# Fitting a minibinder to a phosphate transporter's binding protein

A phenylalanine on a target helix, approached by two binder helices at once, is the landmark of this site. The target is a phosphate ABC transporter substrate-binding protein from Nitrosomonadales, and the binder is a helical miniprotein of 74 residues.

Target sequence: MMKLKLKLLSALLALVIGEAHAENVVVIGHAGLSKLNANTVQRIFTGKIIEIDGMHVTAVNHKAGALRDRFLQHYLNQKDDKYTAYWTVRRFIGKGIPPKELSSAAEVINFVQTTPGAIGYIDENELKPDLNVVSR

Starting binder: SLEEEQMAEIERMMERFLREVEEAKEEAAEAGESADEAIDKLVDDFYDDLFSRFPASTIERTFDKLARRRRRQQ

Predicted complex (target, then binder):
Amino acid sequence: MMKLKLKLLSALLALVIGEAHAENVVVIGHAGLSKLNANTVQRIFTGKIIEIDGMHVTAVNHKAGALRDRFLQHYLNQKDDKYTAYWTVRRFIGKGIPPKELSSAAEVINFVQTTPGAIGYIDENELKPDLNVVSR
Amino acid sequence: SLEEEQMAEIERMMERFLREVEEAKEEAAEAGESADEAIDKLVDDFYDDLFSRFPASTIERTFDKLARRRRRQQ
Repeated sequence: MMKLKLKLLSALLALVIGEAHAENVVVIGHAGLSKLNANTVQRIFTGKIIEIDGMHVTAVNHKAGALRDRFLQHYLNQKDDKYTAYWTVRRFIGKGIPPKELSSAAEVINFVQTTPGAIGYIDENELKPDLNVVSR
Repeated sequence: SLEEEQMAEIERMMERFLREVEEAKEEAAEAGESADEAIDKLVDDFYDDLFSRFPASTIERTFDKLARRRRRQQ
């Protein structure tokens, strides 16, 4: 009787924890950057789009981790090993370098707010009212 | 070993891919066009071929080997 109740509680806790870890990723851009569809975000982060409406775009990634994994799954339908290999190939042939890797939401927010054409992503729980959300 | 054989095949695939990229650049230059779309497709096809055929760790080790060799040749 008590062991079954503990299993149910553990399963319930795992569900709550899982939902908190699976929270939404939001894509933010420098002020004035328009809304982007998911395909455009994908093409920016794979180096296929480097300019929007005459403005150079600069993508930034987080370092490897759970937020980056969720971004890659949602926008690229890819795991990090495949995404890393994709950029290794492009870099090897001289067709670009992977987006710069930053360590925190604060670093991404600062870069996006101070760099024209910058695009990055953060956890939705890191949103602030003055951020320009371009995709979610 | 199996991994040594896989790494050798990845290297041969890379050599063919590099030739295709150079051919795309030459063809685009002769036509007065950008090679960007053709190279994007070649990269997508090559990366998909690699990941359909080989473990990610073997691909990574092979790329590390190729990068080291390239630095010595520069």

That landmark, Phe92, forms a hydrophobic patch with the target's Tyr86, Val89 and Ile93, bordered by Lys48, Asp81, Lys82, Arg90 and Lys95. Structures and binding changes alike are computed, not measured, and reflect how a predictive model judges each mutant's interface. Every edit is made in the parent, the best binder so far.

## 1. p.Phe63Leu

Binder Phe63, in helix 3, rests against target Thr88 and Val89. What happens with leucine?

Result: Predicted affinity rises, and the edit is kept. Leu63 touches the same residues, suggesting that a smaller hydrophobic side chain fits more comfortably here.

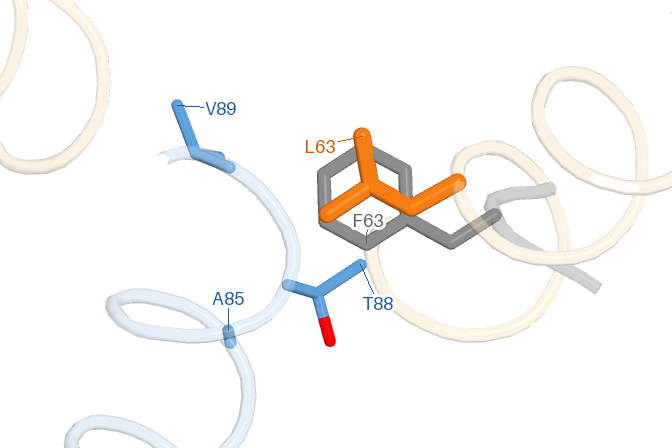
The p.Phe63Leu edit, with the old side chain gray, the new one orange, and target Ala85, Thr88 and Val89 blue. Dashes in these pictures mark polar contacts in a single prediction; the text counts only contacts that most of the models share.

## 2. p.Val21Phe

In helix 1, binder Val21 only grazes target Ile93. What does a phenylalanine ring do here?

Result: The mutant ranks lower, so valine stays. Phe21 does lie against Ile93, but its bulk may strain the binder's own packing.

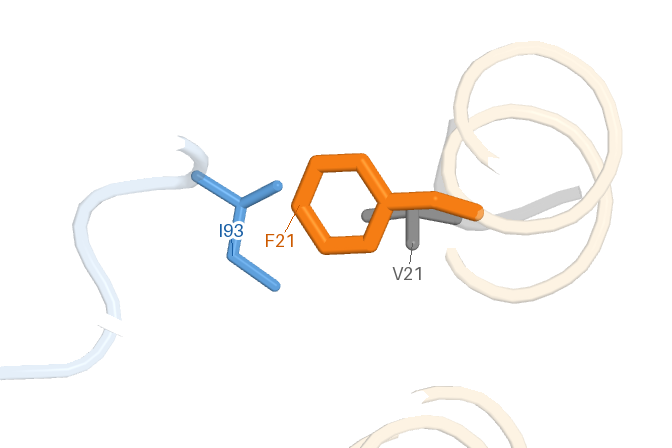
The p.Val21Phe edit beside target Ile93.

## 3. p.Asp45Glu

Binder Asp45, in helix 2, has no lasting contact with the target. Does a longer acid matter?

Result: The edit is predicted to be tolerated but is not adopted. Glu45 also finds no partner, which probably explains the lack of change.

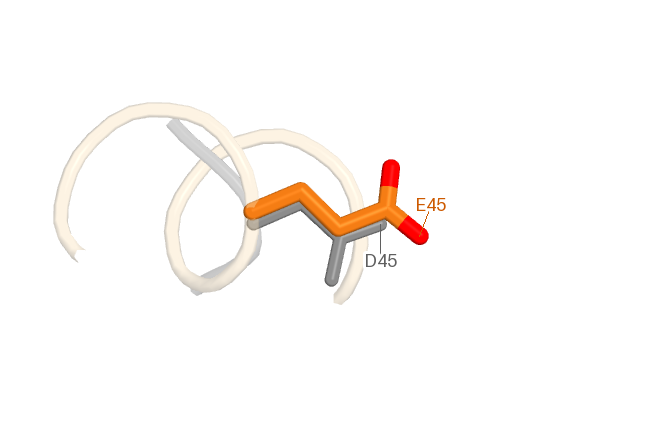
The p.Asp45Glu edit, with no target residue near enough to draw.

## 4. p.Leu63Val

Binder Leu63 meets target Thr88 and Val89. How does a still smaller side chain fare?

Result: Predicted affinity falls, and leucine remains. Val63 touches target Thr88 and Phe92 but leaves Val89, as does binder Phe17. Leucine seems to offer the reach that valine lacks without phenylalanine's bulk.

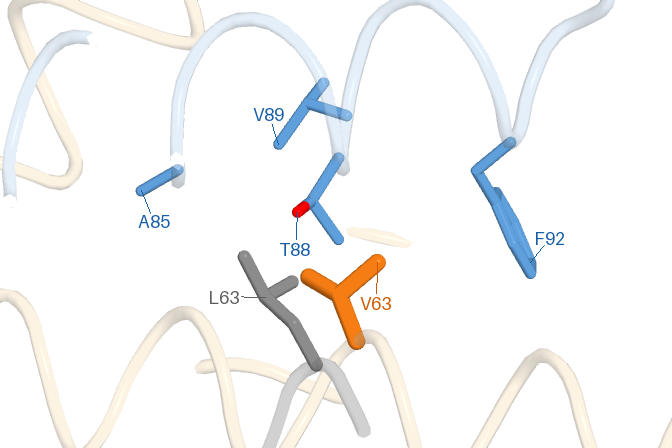
The p.Leu63Val edit with target Ala85, Thr88, Val89 and Phe92.

## 5. p.Ile39Leu

Binder Ile39, in helix 2, leans on target Lys95. What if its branch point moves?

Result: The mutant ranks about level with the parent, which stands. Leu39 still meets Lys95, so either shape appears to serve. Binder Val43 gains contact with target Val89 and Ile93, to no evident benefit.

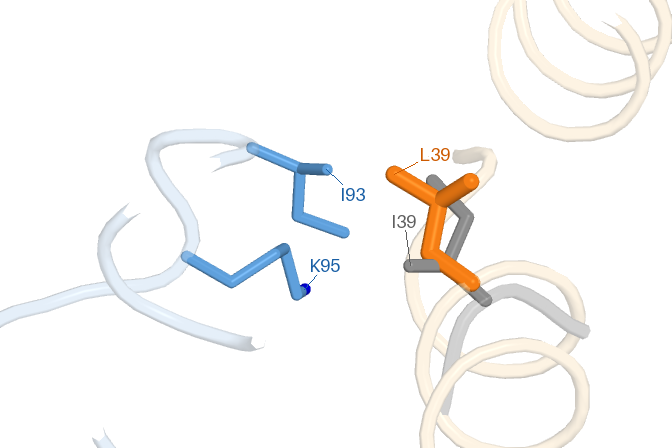
The p.Ile39Leu edit near target Ile93 and Lys95.

## 6. p.Asp40Glu

Binder Asp40, in helix 2, touches target Lys48 and forms a salt bridge with target Arg90. What follows from lengthening it?

Result: The edit is predicted to impair binding and is dropped. Glu40 keeps both interactions, so the contacts do not explain the decline.

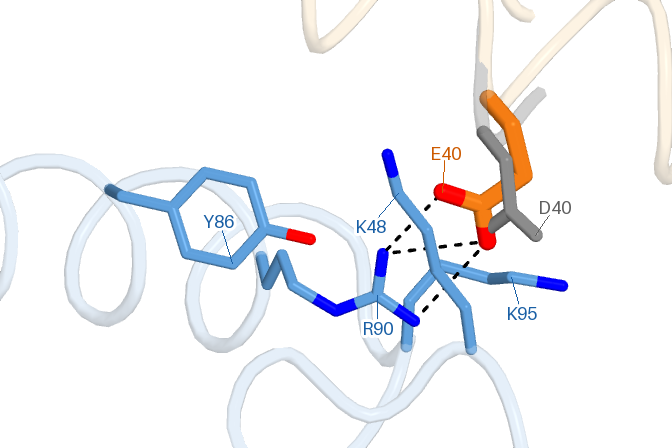
The p.Asp40Glu edit among target Lys48, Tyr86, Arg90 and Lys95.

## 7. p.Val43Tyr

Binder Val43, midway along helix 2, sits against target Tyr86. How does the interface respond to tyrosine?

Result: This mutant is predicted to bind far worse and is discarded. Tyr43 hydrogen-bonds to the Tyr86 backbone and touches target Tyr86, Val89, Arg90 and Ile93. However, binder Phe17 loses target Val89, binder Asp40 loses target Lys48, and binder Tyr47 loses its hydrogen bond to target Gln78. The ring probably wedges its neighbors away from their partners.

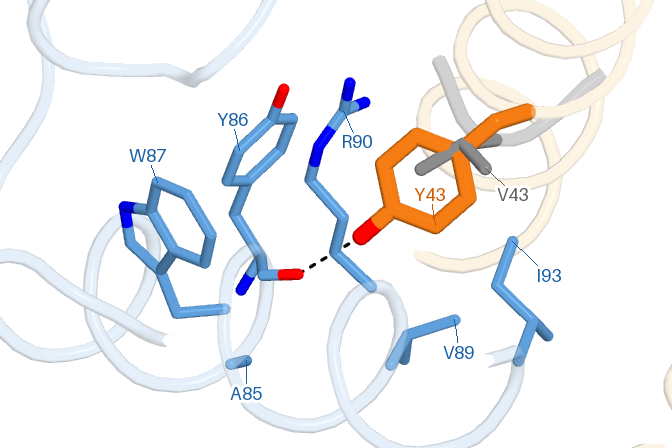
The p.Val43Tyr edit with target Tyr86, Val89, Arg90 and Ile93.

## 8. p.Glu60Asn

Binder Glu60, in helix 3, just brushes target Asp81. What does a shorter, neutral amide change?

Result: The edit is predicted to be advantageous and joins the parent. Asn60 hydrogen-bonds to the Asp81 backbone, and binder Ala56 settles against Asp81. Either the new bond or relief of repulsion between acids could be responsible.

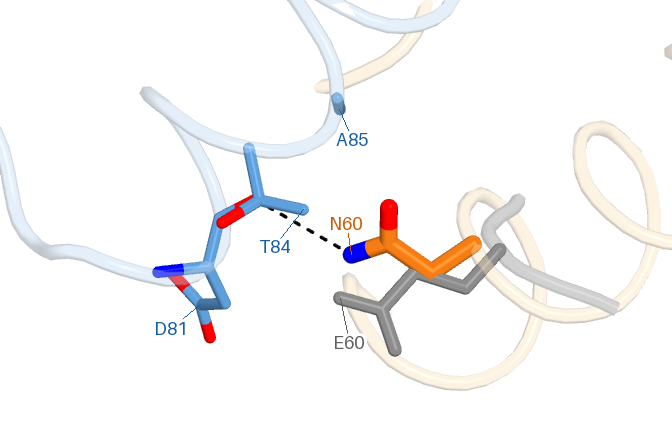
The p.Glu60Asn edit facing target Asp81, Thr84 and Ala85.

## 9. p.Arg70His

Late in helix 3, binder Arg70 lies along target Phe92 and hydrogen-bonds to its backbone. How does histidine compare?

Result: Predicted affinity hardly moves, and arginine stays. His70 still touches Phe92, though the hydrogen bond goes, as does binder Leu66's contact with that residue. Neither appears essential.

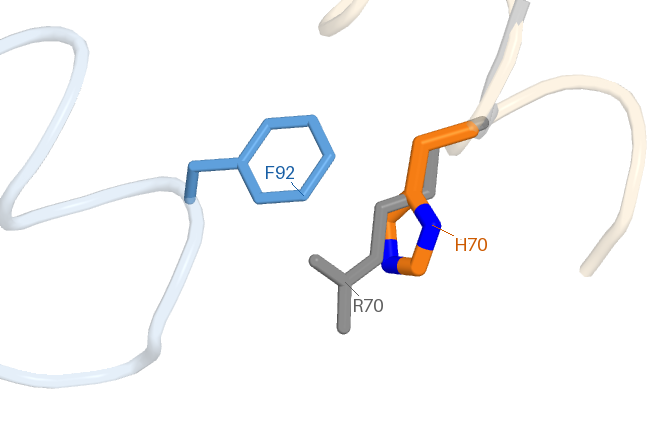
The p.Arg70His edit beside target Phe92.

## 10. p.Arg61Lys

Binder Arg61, in helix 3, has no consistent target partner. Does the choice of basic residue count?

Result: The ranking is essentially unchanged, and the parent stands. Lys61 keeps the charge and likewise stays off the target, which presumably sees little difference.

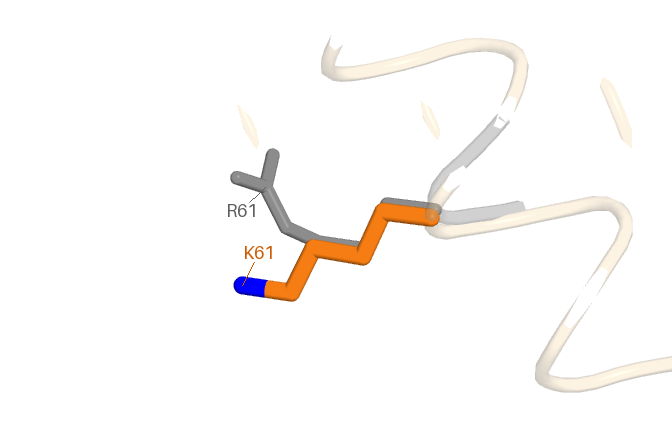
The p.Arg61Lys edit, with no target residue in drawing range.

## 11. p.Tyr47Val

Binder Tyr47, in helix 2, contacts target Gln78, Lys82 and Tyr86, with hydrogen bonds to Gln78 and the Lys82 backbone. What comes of swapping in valine?

Result: The mutant is predicted to bind better and becomes the parent. Val47 gives up those bonds but nestles against target Lys82, Tyr86 and Val89. Binder Asp48 gains a salt bridge with Lys82, and binder Phe51 reaches target Asp81. Removing the ring may let the helices seat more closely.

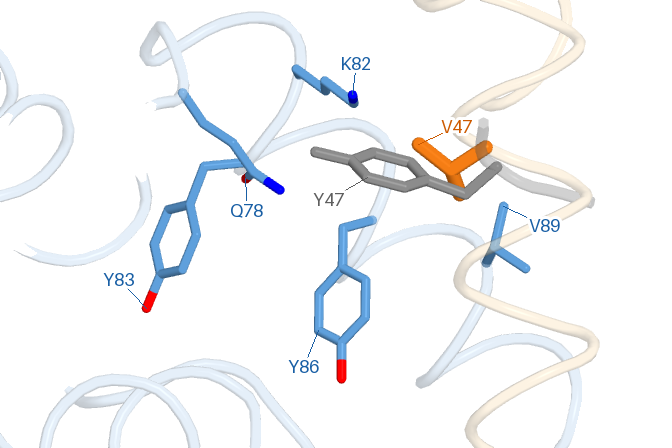
The p.Tyr47Val edit with target Gln78, Lys82, Tyr86 and Val89.

## 12. p.Ile59Phe

Binder Ile59, in helix 3, scarcely reaches target Ala85. What does a larger side chain bring?

Result: The edit is predicted to be damaging and is left behind. Phe59 presses on Ala85, while binder Asn60 loses its packing there and its bond to the backbone of target Asp81. Crowding is a plausible cause.

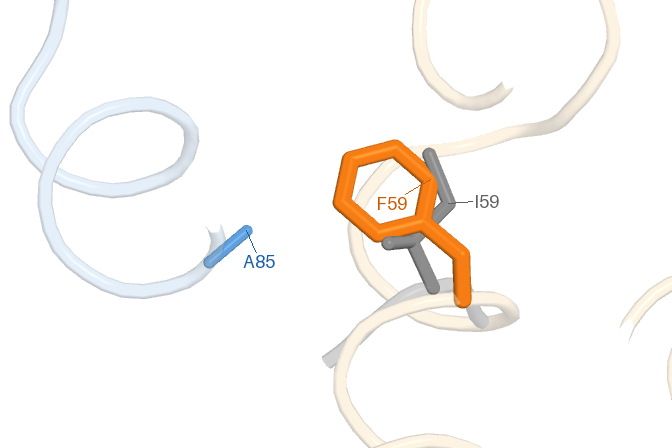
The p.Ile59Phe edit next to target Ala85.

## 13. p.Phe51Glu

Binder Phe51, in helix 2, covers target Asp81, Lys82 and Ala85. What if an acid replaces it?

Result: The two rank about equally, and phenylalanine is retained. Glu51 touches only Lys82. Attraction to that lysine might offset the lost packing, although no salt bridge appears.

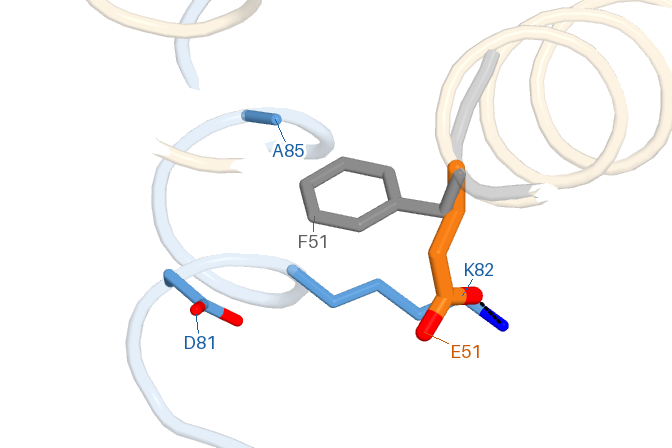
The p.Phe51Glu edit with target Asp81, Lys82 and Ala85.

## 14. p.Leu66Phe

Binder Leu66, in helix 3, now merely skims target Phe92. What happens when ring meets ring?

Result: Predicted binding holds steady, so the parent stands. Binder Phe66 and Ala67 both engage Phe92, suggesting that further coverage of it adds little.

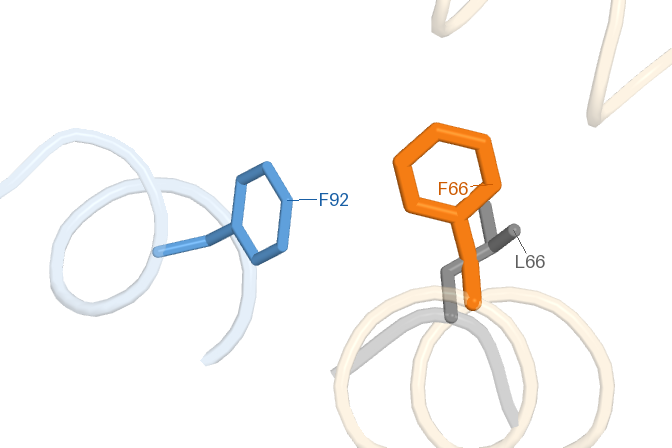
The p.Leu66Phe edit near target Phe92.

## 15. p.Arg70Tyr

Binder Arg70 still flanks target Phe92 and bonds to its backbone. How does an uncharged aromatic residue do?

Result: Tyrosine is predicted to be tolerated, with no gain, and is not kept. Like histidine, it touches Phe92 without the hydrogen bond, so packing seems sufficient.

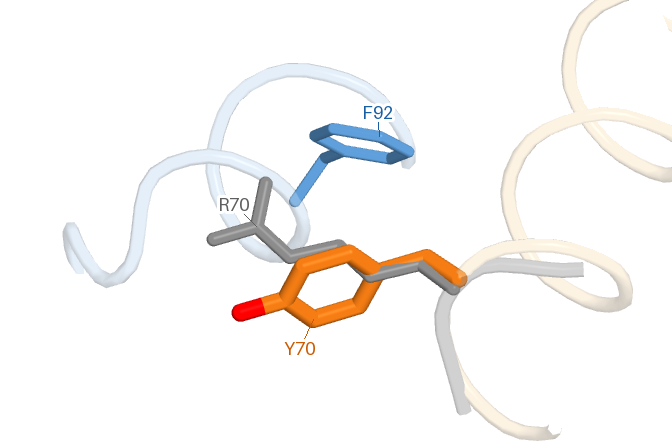
The p.Arg70Tyr edit alongside target Phe92.

## 16. p.Asn60Arg

Binder Asn60 touches target Ala85 and hydrogen-bonds to the backbone of target Asp81 and Ala85. What does a long, positive side chain do?

Result: Predicted affinity stays about the same, and asparagine remains. Arg60 makes no persistent target contact, and binder Met14 loses target Phe92. The earlier gain here therefore probably owes more to removing glutamate than to adding hydrogen bonds.

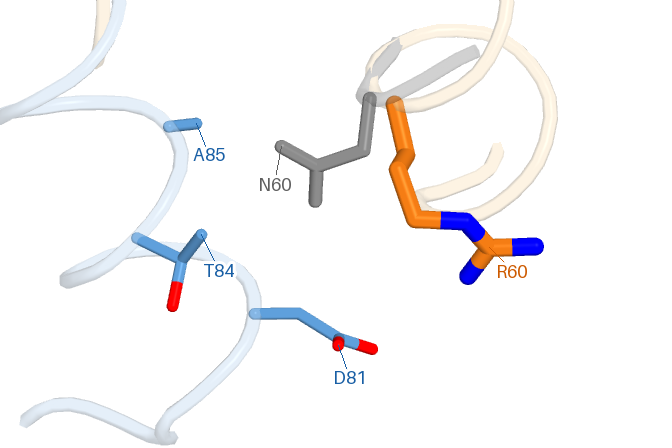
The p.Asn60Arg edit with target Asp81, Thr84 and Ala85.

## What this target wants

The best design, p.Tyr47Val + p.Glu60Asn + p.Phe63Leu, ranks far higher than the start and has a confidently predicted interface.

Final binder: SLEEEQMAEIERMMERFLREVEEAKEEAAEAGESADEAIDKLVDDFVDDLFSRFPASTINRTLDKLARRRRRQQ

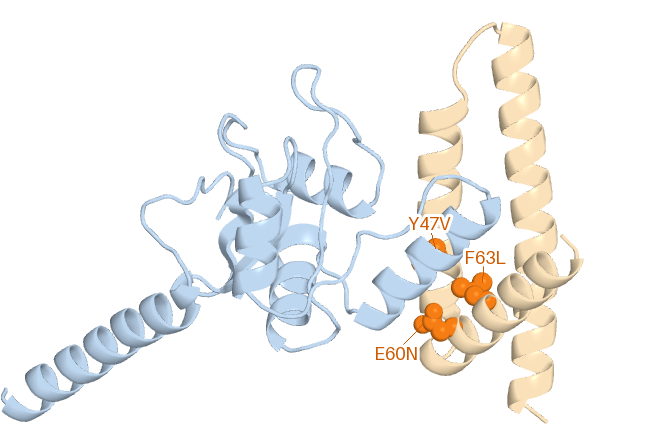
The final complex, target pale blue and binder pale orange, with side chains changed from the start as orange spheres.

The predictions favor modest aliphatic side chains at the center: binder Val43, Val47 and Leu63 against the target surface running from Ala85 to Val89. Binder Met14, Phe17, Leu18 and Phe46, never edited, add hydrophobic cover over target Val89, Phe92 and Ile93. Around the rim, binder Asp36, Asp40, Asp44 and Asp48 pair with target Lys95, Arg90, Lys48 and Lys82, respectively. Binder position 60 does better neutral or positive, while positions 39, 51, 66 and 70 accept the alternatives tried.

The predictions disfavor aromatic bulk at binder positions 21, 47, 59, 63 and especially 43, along with valine at 63 and glutamate at 40 or 60. They appear to reward a side chain that leaves room for its neighbors over one that simply touches more of the target.